Design review of a nanobody against a DUF4926 domain-containing protein

The binder covered a mostly helical surface of the DUF4926 domain-containing protein from Sphingobacteriia, where leucines, isoleucines and tyrosines lay among a few polar and charged side chains. All structures, and all verdicts on whether a mutation helped, hurt or preserved binding, were computed rather than measured.

Target sequence, possibly one domain of the protein: MDELVDKVVMVHPNLTQDPANRQGQTGSITNVVHENDEVFVRFDDNNIGLYSSDALFLLKPASLILESLRSAIYGIDYLDSKDIVGILDVYALQASGQIKEALKLAIRNETVRIASIVFVDDWIDRGYTDEQDRGQSPNIGR

Starting nanobody (VHH): EVQLVESGGGLVQAGGSLRLSCVASGITSDSYNMAWYRQPPGNERDWVATIVDDFFPSADSVKGRFTVSRDNAKNTLYLQMNSLEPEDTATYYCWDYSNRIWGQGTLVTVSS

Predicted complex (target, then binder):
């Protein structure tokens, strides 16, 4: 029902309080209660964890990953080939539907992470950015 | 199925030029986002240059010497290689980001 249901997320690796002990693990959103900022995540062992939206990472749509790369190259003098290839590798994994692998790869390099992932609360706050119709102009966030 | 076929490799003297082609064939697809990689003999495959949308990033080692371009009417990706050096000797592969497939490669040998 909610647009976030079934999206693959990663629990923040440095989360200090997690009763399910899933820091750095990926899972799928099963339910969201927006009024309480409650996001339910099912992991590979079928256990459910409950998180606030600022505890979870979400992969940017492929188009926004490319825009992040373009902005970094034209605005940052020190982006080396490893960073460029890392962002393109995450883009390619995302485009092929390998979302868990893309998230795991993206967190290994800070430059790649910034270009390719956002927090779930930021995604909710900025609205939907992946070419679904919200009008003629997309609402692009970070 | 989308298939990628590279051509245009061969033997060239240092300082020379070559133009490589990569023809995409098969099912019509979004094969507009593509890259060139190269594998020197006995080494790992290295990224050379990418074309994504109107954006053309390339490795520092080839910047200013290699130019990537595309002819959409022919479904063909090109790599124009100028000022070739012996270290450019490699098998050159094209890669399609959307379909995640490689071509079979074309060998470029640059003699000193």
């Amino acid at each position: 029902m909610d647009e976030l249901v079934d999206k693959v997320v990663m629990v923040h690796p440095n989360l200090t309080q997690d009763p399910a002990n899933r820091q750095g693990q990926t899972g799928s959103i099963t339910n969201v209660v927006h009024e309480n900022d409650e996001v339910f995540v099912r992991f590979d062992d079928n256990n459910i964890g409950l998180y606030s939206s600022d505890a979870l990472f979400l992969l940017k749509p492929a188009s926004l990953i490319l825009e992040s790369l373009r902005s970094a190259i034209y605005g940052i003098d020190y982006l080396d080939s490893k960073d460029i290839v890392g962002i393109l590798d995450v883009y390619a994994l995302q485009a092929s539907g390998q979302i868990k692998e893309a998230l795991k790869l993206a967190i290994r390099n800070e430059t790649v992470r910034i270009a390719s992932i956002v927090f779930v609360d930021d995604w909710i706050d900025r609205g939907y950015t992946d070419e679904q119709d919200r009008g003629q102009s997309p609402n692009i966030g970070r | 199925e989308v298939q990628l076929v590279e051509s245009g490799g061969g033997l060239v003297q240092a300082g020379g030029s070559l133009r490589l082609s990569c023809v995409a064939s098969g099912i019509t697809s979004d094969s507009y986002n593509m890259a060139w990689y190269r594998q020197p003999p006995g080494n790992e495959r290295d990224w050379v240059a990418t074309i994504v949308d109107d954006f053309f990033p390339s490795a520092d080692s080839v910047k200013g010497r290699f130019t990537v371009s595309r002819d959409n009417a022919k479904n063909t990706l090109y790599l124009q290689m100028n000022s070739l050096e012996p270290e450019d000797t490699a098998t050159y592969y094209c890669w399609d980001y959307s379909n995640r497939i490689w071509g079979q490669g074309t060998l470029v040998t640059v003699s000193s």

At the start, the binder's N33 in CDR1 hydrogen-bonded to target Y91, and framework W47 rested against target S81, I84 and V85. In CDR2, T50 met target L88, V52 met target L66, and F55 lay across target L69, R70, I73 and Y74. In CDR3, Y97 covered target L88, Y91 and A92, while R100 touched target A92 and S96 and hydrogen-bonded to the A92 backbone. Each trial was built on, and compared with, the best design so far, called the parent.

In trial 1, the variant with N33V and V52I was predicted to be affinity-enhancing, and it became the parent. Binder position 33 traded its hydrogen bond to target Y91 for nonpolar contact with L66 and Y91, I52 kept the contact with target L66, and the binder settled into a different position. Fuller cover of this hydrophobic patch may explain the gain, though neither mutation could be credited separately.

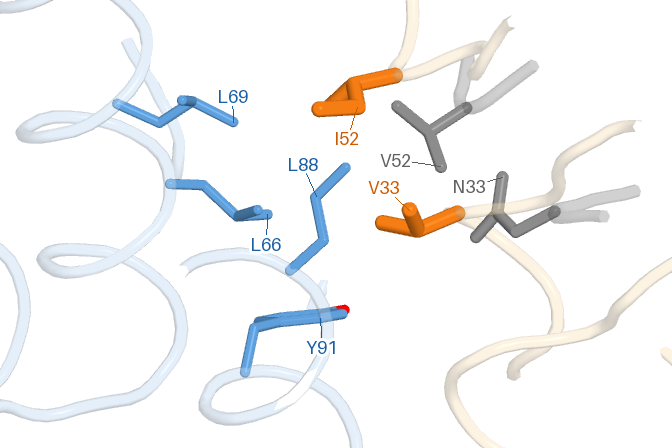
N33V and V52I near target L66, L69, L88 and Y91, with old side chains in gray, new ones in orange and target residues in blue. The close-ups each come from a single predicted structure, whose polar contacts are dashed; the text counts only contacts that most of the models share.

Taken together, V33T and Y97F in trial 2 were expected to bind less tightly than the parent and were dropped. The binder moved, and its more polar T33 lost target L66 and only grazed Y91 and A92. F97, lacking the tyrosine hydroxyl, kept target L88 and A92 but exchanged Y91 for D89. New contacts from binder I52 to target Y91 and, by a salt bridge, from binder R100 to target D89 did not compensate. Either mutation could have been responsible.

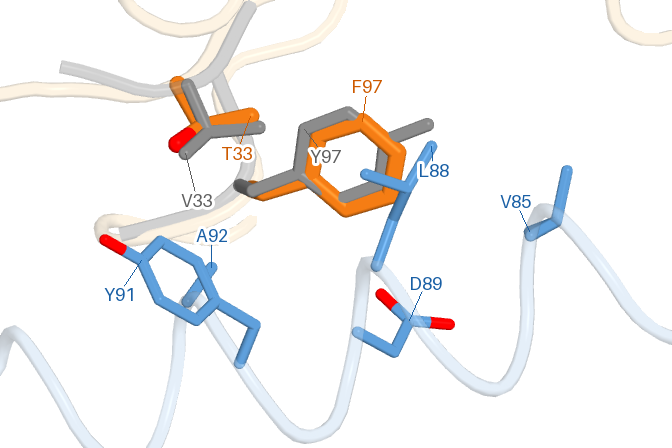
V33T and Y97F near target V85, L88, D89, Y91 and A92, with the old binder superimposed on the new pose.

When edited by S98N in trial 3, the binder was predicted to bind more strongly, and the mutation was carried forward. The CDR3 serine had only brushed target Y91 and S96, whereas asparagine hydrogen-bonded to Y91. Its longer amide side chain probably reached a polar partner that serine could not.

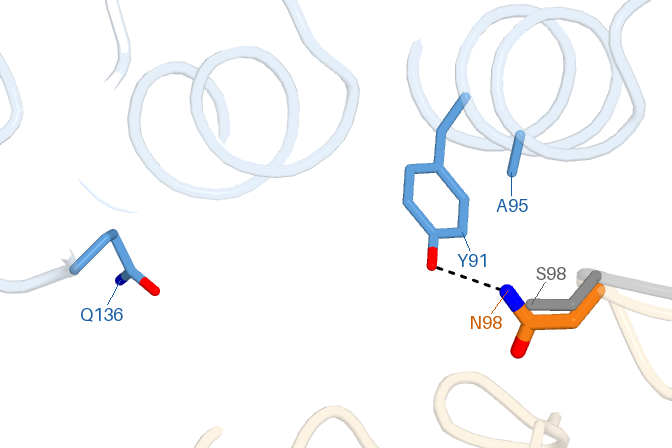
S98N beside target Y91, A95 and Q136.

In trial 4's variant, F55D with F56G, the modelled interaction was weakened, and the parent stayed. Aspartate gave up the ring's hold on target L69, R70, I73 and Y74, retaining only a faint touch on I73. G56 also skimmed I73, where F56 had had no lasting partner. Binder I52 gained target L69 and binder P57 gained target I84, but the parent's salt bridge from D54 to target R70 disappeared. Lost hydrophobic cover was a likely cause, although glycine may also have loosened the loop.

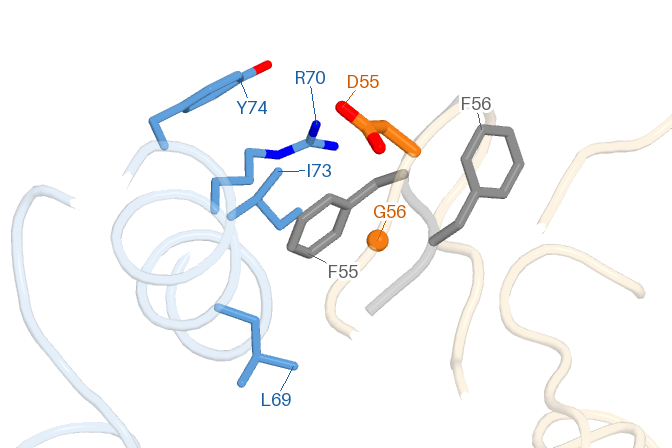
F55D and F56G beside target L69, R70, I73 and Y74.

Variant T28N, in trial 5, was computed to be affinity-preserving and was not adopted. Neither threonine nor asparagine at this CDR1 position engaged the target consistently, so there was presumably little to gain or lose.

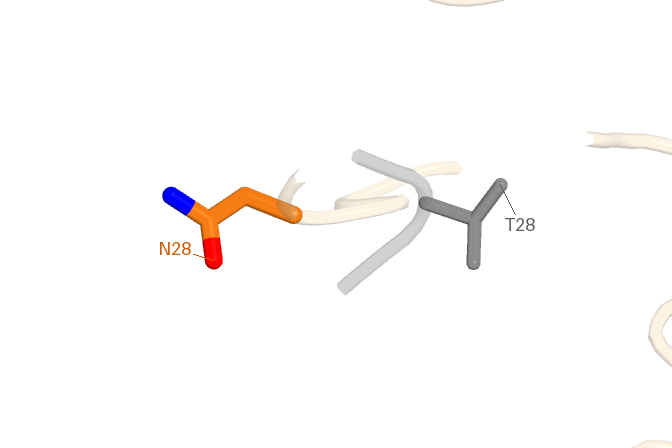
T28N, with the old binder superimposed on the new pose and no target residue near enough to draw.

As a pair, F55P and A59V in trial 6 were expected to bind far less tightly than the parent and were discarded. Proline kept none of the ring's contacts, and binder D54 lost its bridge to target R70. V59 reached target I73, where alanine had only grazed S81, and binder P57 met target Y74. These changes suggested a rearranged CDR2, perhaps forced by proline's rigid backbone, but the two mutations were not separated.

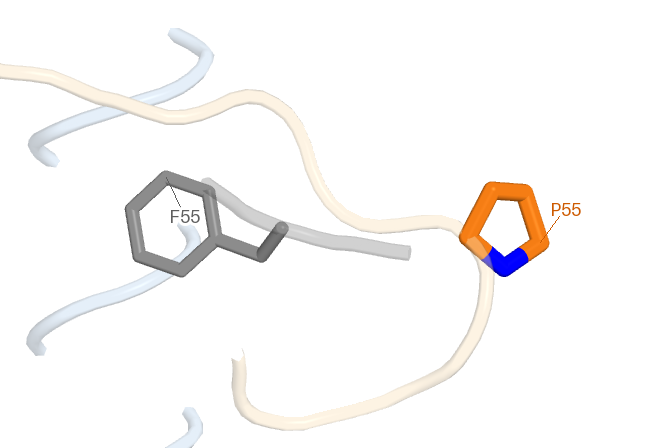
F55P, with the old binder overlaid on the new pose and no target residue within drawing range.

With D30N in trial 7, the binder was predicted to bind about as strongly, and the parent was retained. This CDR1 position had no stable contact before or after, and its charge appeared to matter little.

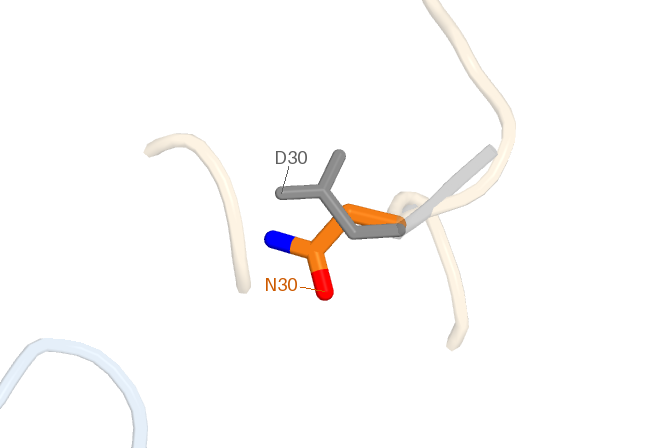
D30N, with no target residue close enough to show.

In trial 8's F55D variant, the computed interaction was greatly weakened, and the mutation was rejected. Aspartate left target L69, R70, I73 and Y74, a largely nonpolar surface poorly suited to a short, charged group. Binder I52 lost target L66, and binder D53 replaced D54 as the salt-bridge partner of target R70. F55D was thus harmful by itself, though the contacts did not establish why it cost less alongside F56G.

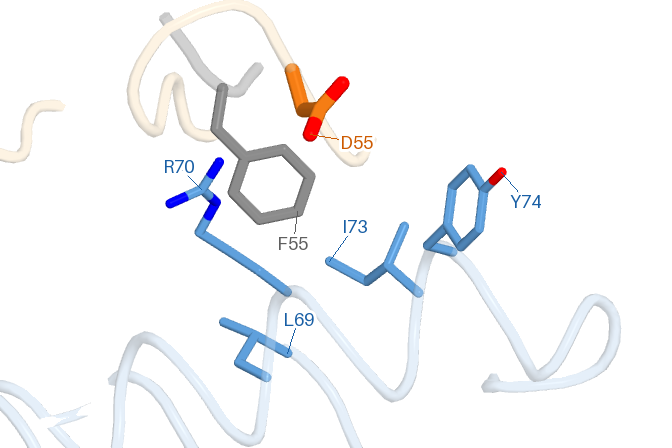
F55D beside target L69, R70, I73 and Y74.

Variant Y97I, in trial 9, was predicted to be sharply affinity-lowering and was set aside. The parent's tyrosine lay against target L88 and A92, while isoleucine met Y91 and A92. A new hydrogen bond from binder R100 to target S96 did not rescue it. The shorter, branched side chain probably could not replace a flat ring over L88.

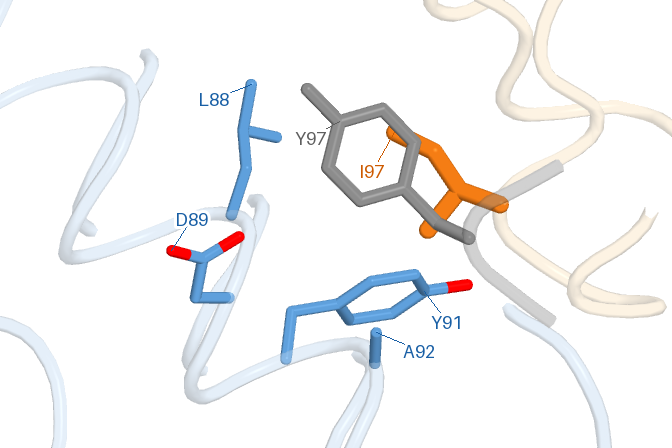
Y97I among target L88, D89, Y91 and A92.

Taken alone, N98W in trial 10 was expected to bind much less tightly than the parent, so N98 stayed. Tryptophan lost the hydrogen bond to target Y91 and leaned instead on target A95, Q136 and S137, while binder V33 came away from target L66. The bulky ring seemed to gain outlying contacts at the expense of central ones.

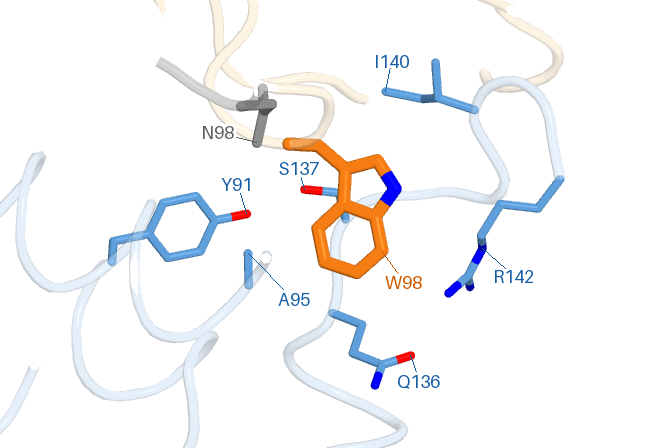
N98W with target Y91, A95, Q136, S137, I140 and R142.

Once edited by Y97W in trial 11, the binder was predicted to bind less strongly, and the mutation was dropped. Tryptophan kept target L88 but lost A92, spreading onto V85 and D89. Retaining a ring on L88 may be why it cost less than isoleucine.

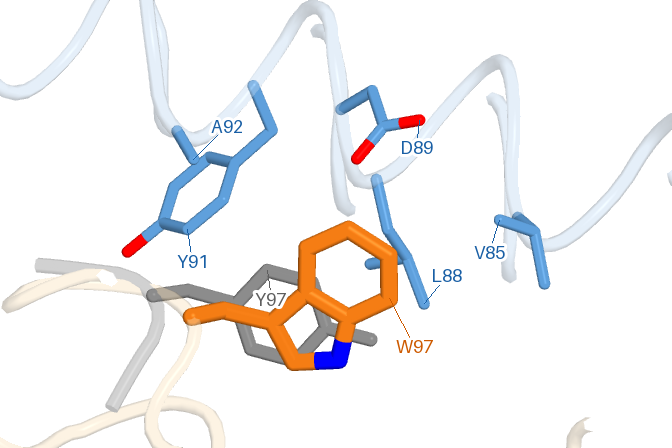
Y97W among target V85, L88, D89, Y91 and A92.

In the Y97E variant of trial 12, the modelled interaction was severely weakened, and Y97 was kept. Glutamate still touched target A92 but abandoned L88 and pressed against D89. Repulsion between the two carboxylates probably compounded the loss of the ring.

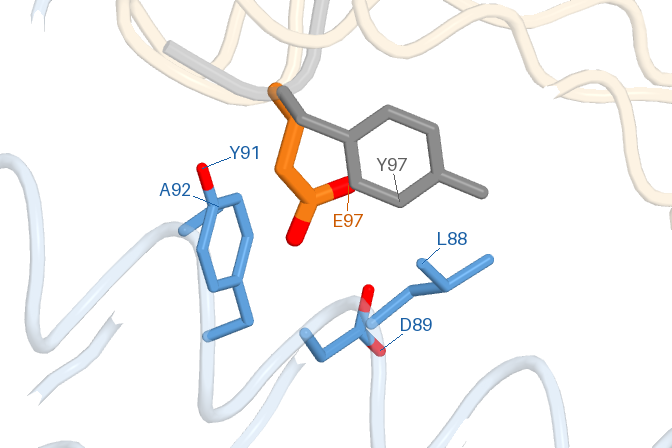
Y97E among target L88, D89, Y91 and A92.

Variant D54V, in trial 13, was computed to be affinity-lowering and was not kept. Valine removed the salt bridge to target R70 and found no contact of its own. With no other contact changing, this was the clearest sign that the charge pair contributed.

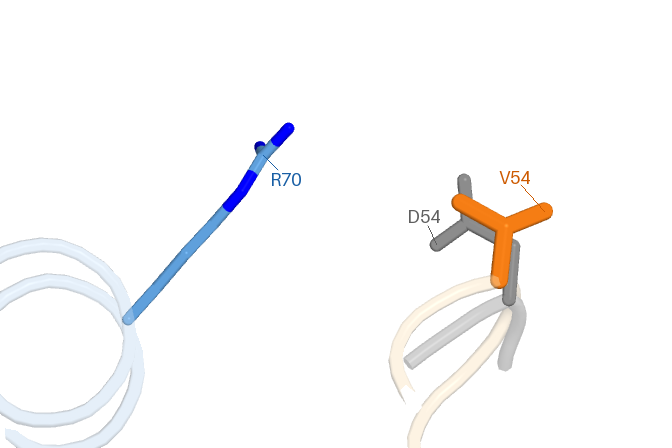
D54V beside target R70.

By itself, F55M in trial 14 was expected to bind about as tightly as the parent, which remained in place. Methionine held target R70 and Y74 but not L69 or I73, and binder P57 gained target I84. A long nonpolar side chain could apparently stand in for the ring.

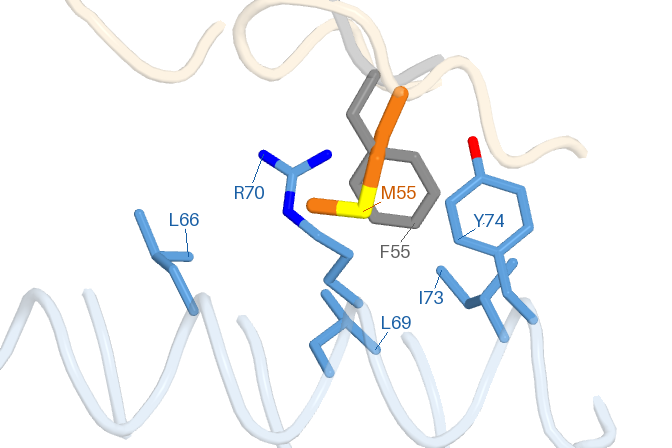
F55M with target L66, L69, R70, I73 and Y74.

Carrying F55S in trial 15, the binder was predicted to bind far less strongly, and the mutation was rejected. Of the ring's partners, serine only skimmed target Y74. Binder I52 picked up target L69 and R70, and binder D53 took over the R70 salt bridge from D54. Since serine is neutral, the common problem with aspartate here seemed to be missing nonpolar bulk more than charge.

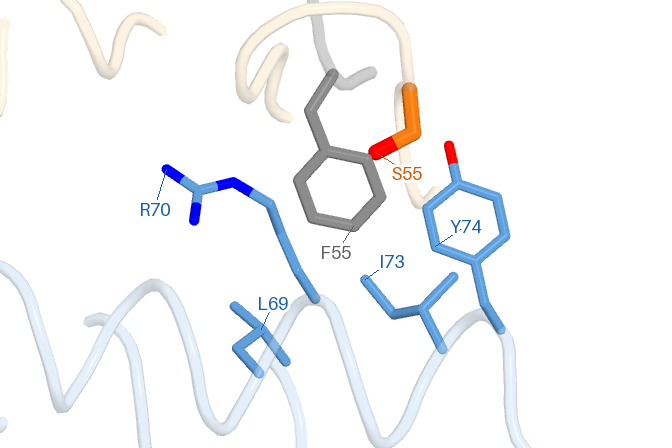
F55S beside target L69, R70, I73 and Y74.

In trial 16's T50V variant, the computed interaction was preserved, and the parent was unchanged. Both similarly shaped side chains sat against target L88, suggesting that the threonine hydroxyl was dispensable.

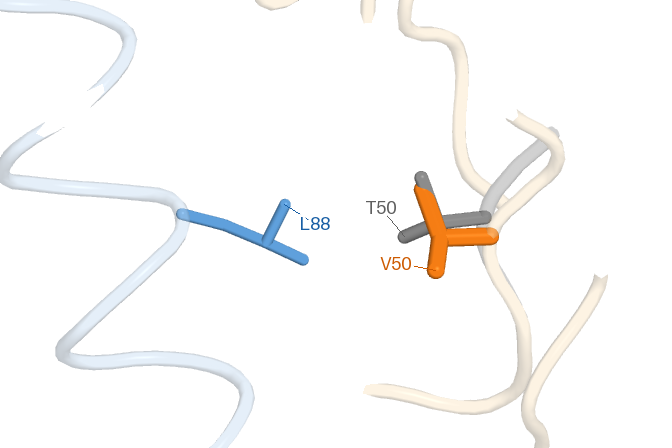
T50V beside target L88.

Variant F55L, in trial 17, was predicted to be affinity-preserving and did not replace the parent. Leucine kept target R70, I73 and Y74 while losing L69, and binder P57 gained target I84. Like methionine, it probably supplied enough hydrophobic surface without being aromatic.

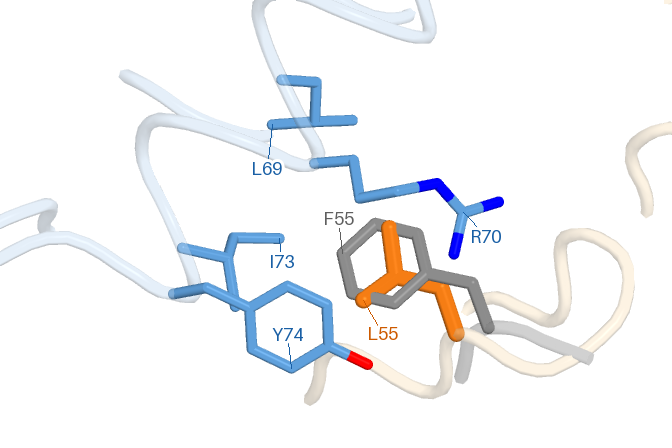
F55L beside target L69, R70, I73 and Y74.

The best design was that of trial 3, carrying N33V, V52I and S98N. It was predicted to bind far better than the start, with moderate confidence in the modelled interface. That interface also included binder P57 against target I73 and a hydrogen bond from framework D60 to target Y78.

Final nanobody: EVQLVESGGGLVQAGGSLRLSCVASGITSDSYVMAWYRQPPGNERDWVATIIDDFFPSADSVKGRFTVSRDNAKNTLYLQMNSLEPEDTATYYCWDYNNRIWGQGTLVTVSS

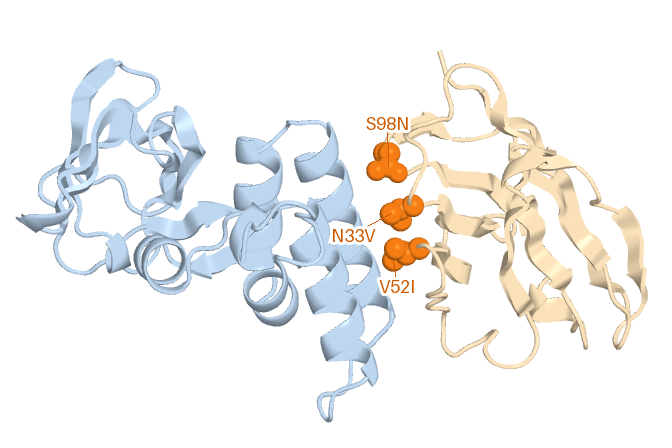
The whole final complex, with the target in pale blue, the binder in pale orange and the side chains changed from the start as orange spheres.

Overall, the predictions favored hydrophobic cover of the target's helices, supported by specific polar pairs. Binder position 55 needed a sizeable nonpolar side chain over the patch around target R70, I73 and Y74, with phenylalanine, leucine and methionine about equal. Position 97 did best as tyrosine against target L88 and A92. Asparagine at 98 was favored for its hydrogen bond to target Y91, aspartate at 54 for its salt bridge to target R70, and V33 with I52, as a pair, around target L66 and Y91. Position 50 accepted threonine or valine, the mutations at 28 and 30 made little difference, and W47 stayed in the interface untested. The predictions argued against small polar residues and probably proline at 55, isoleucine or tryptophan at 97, an acidic side chain beside target D89, and a bulky ring at 98.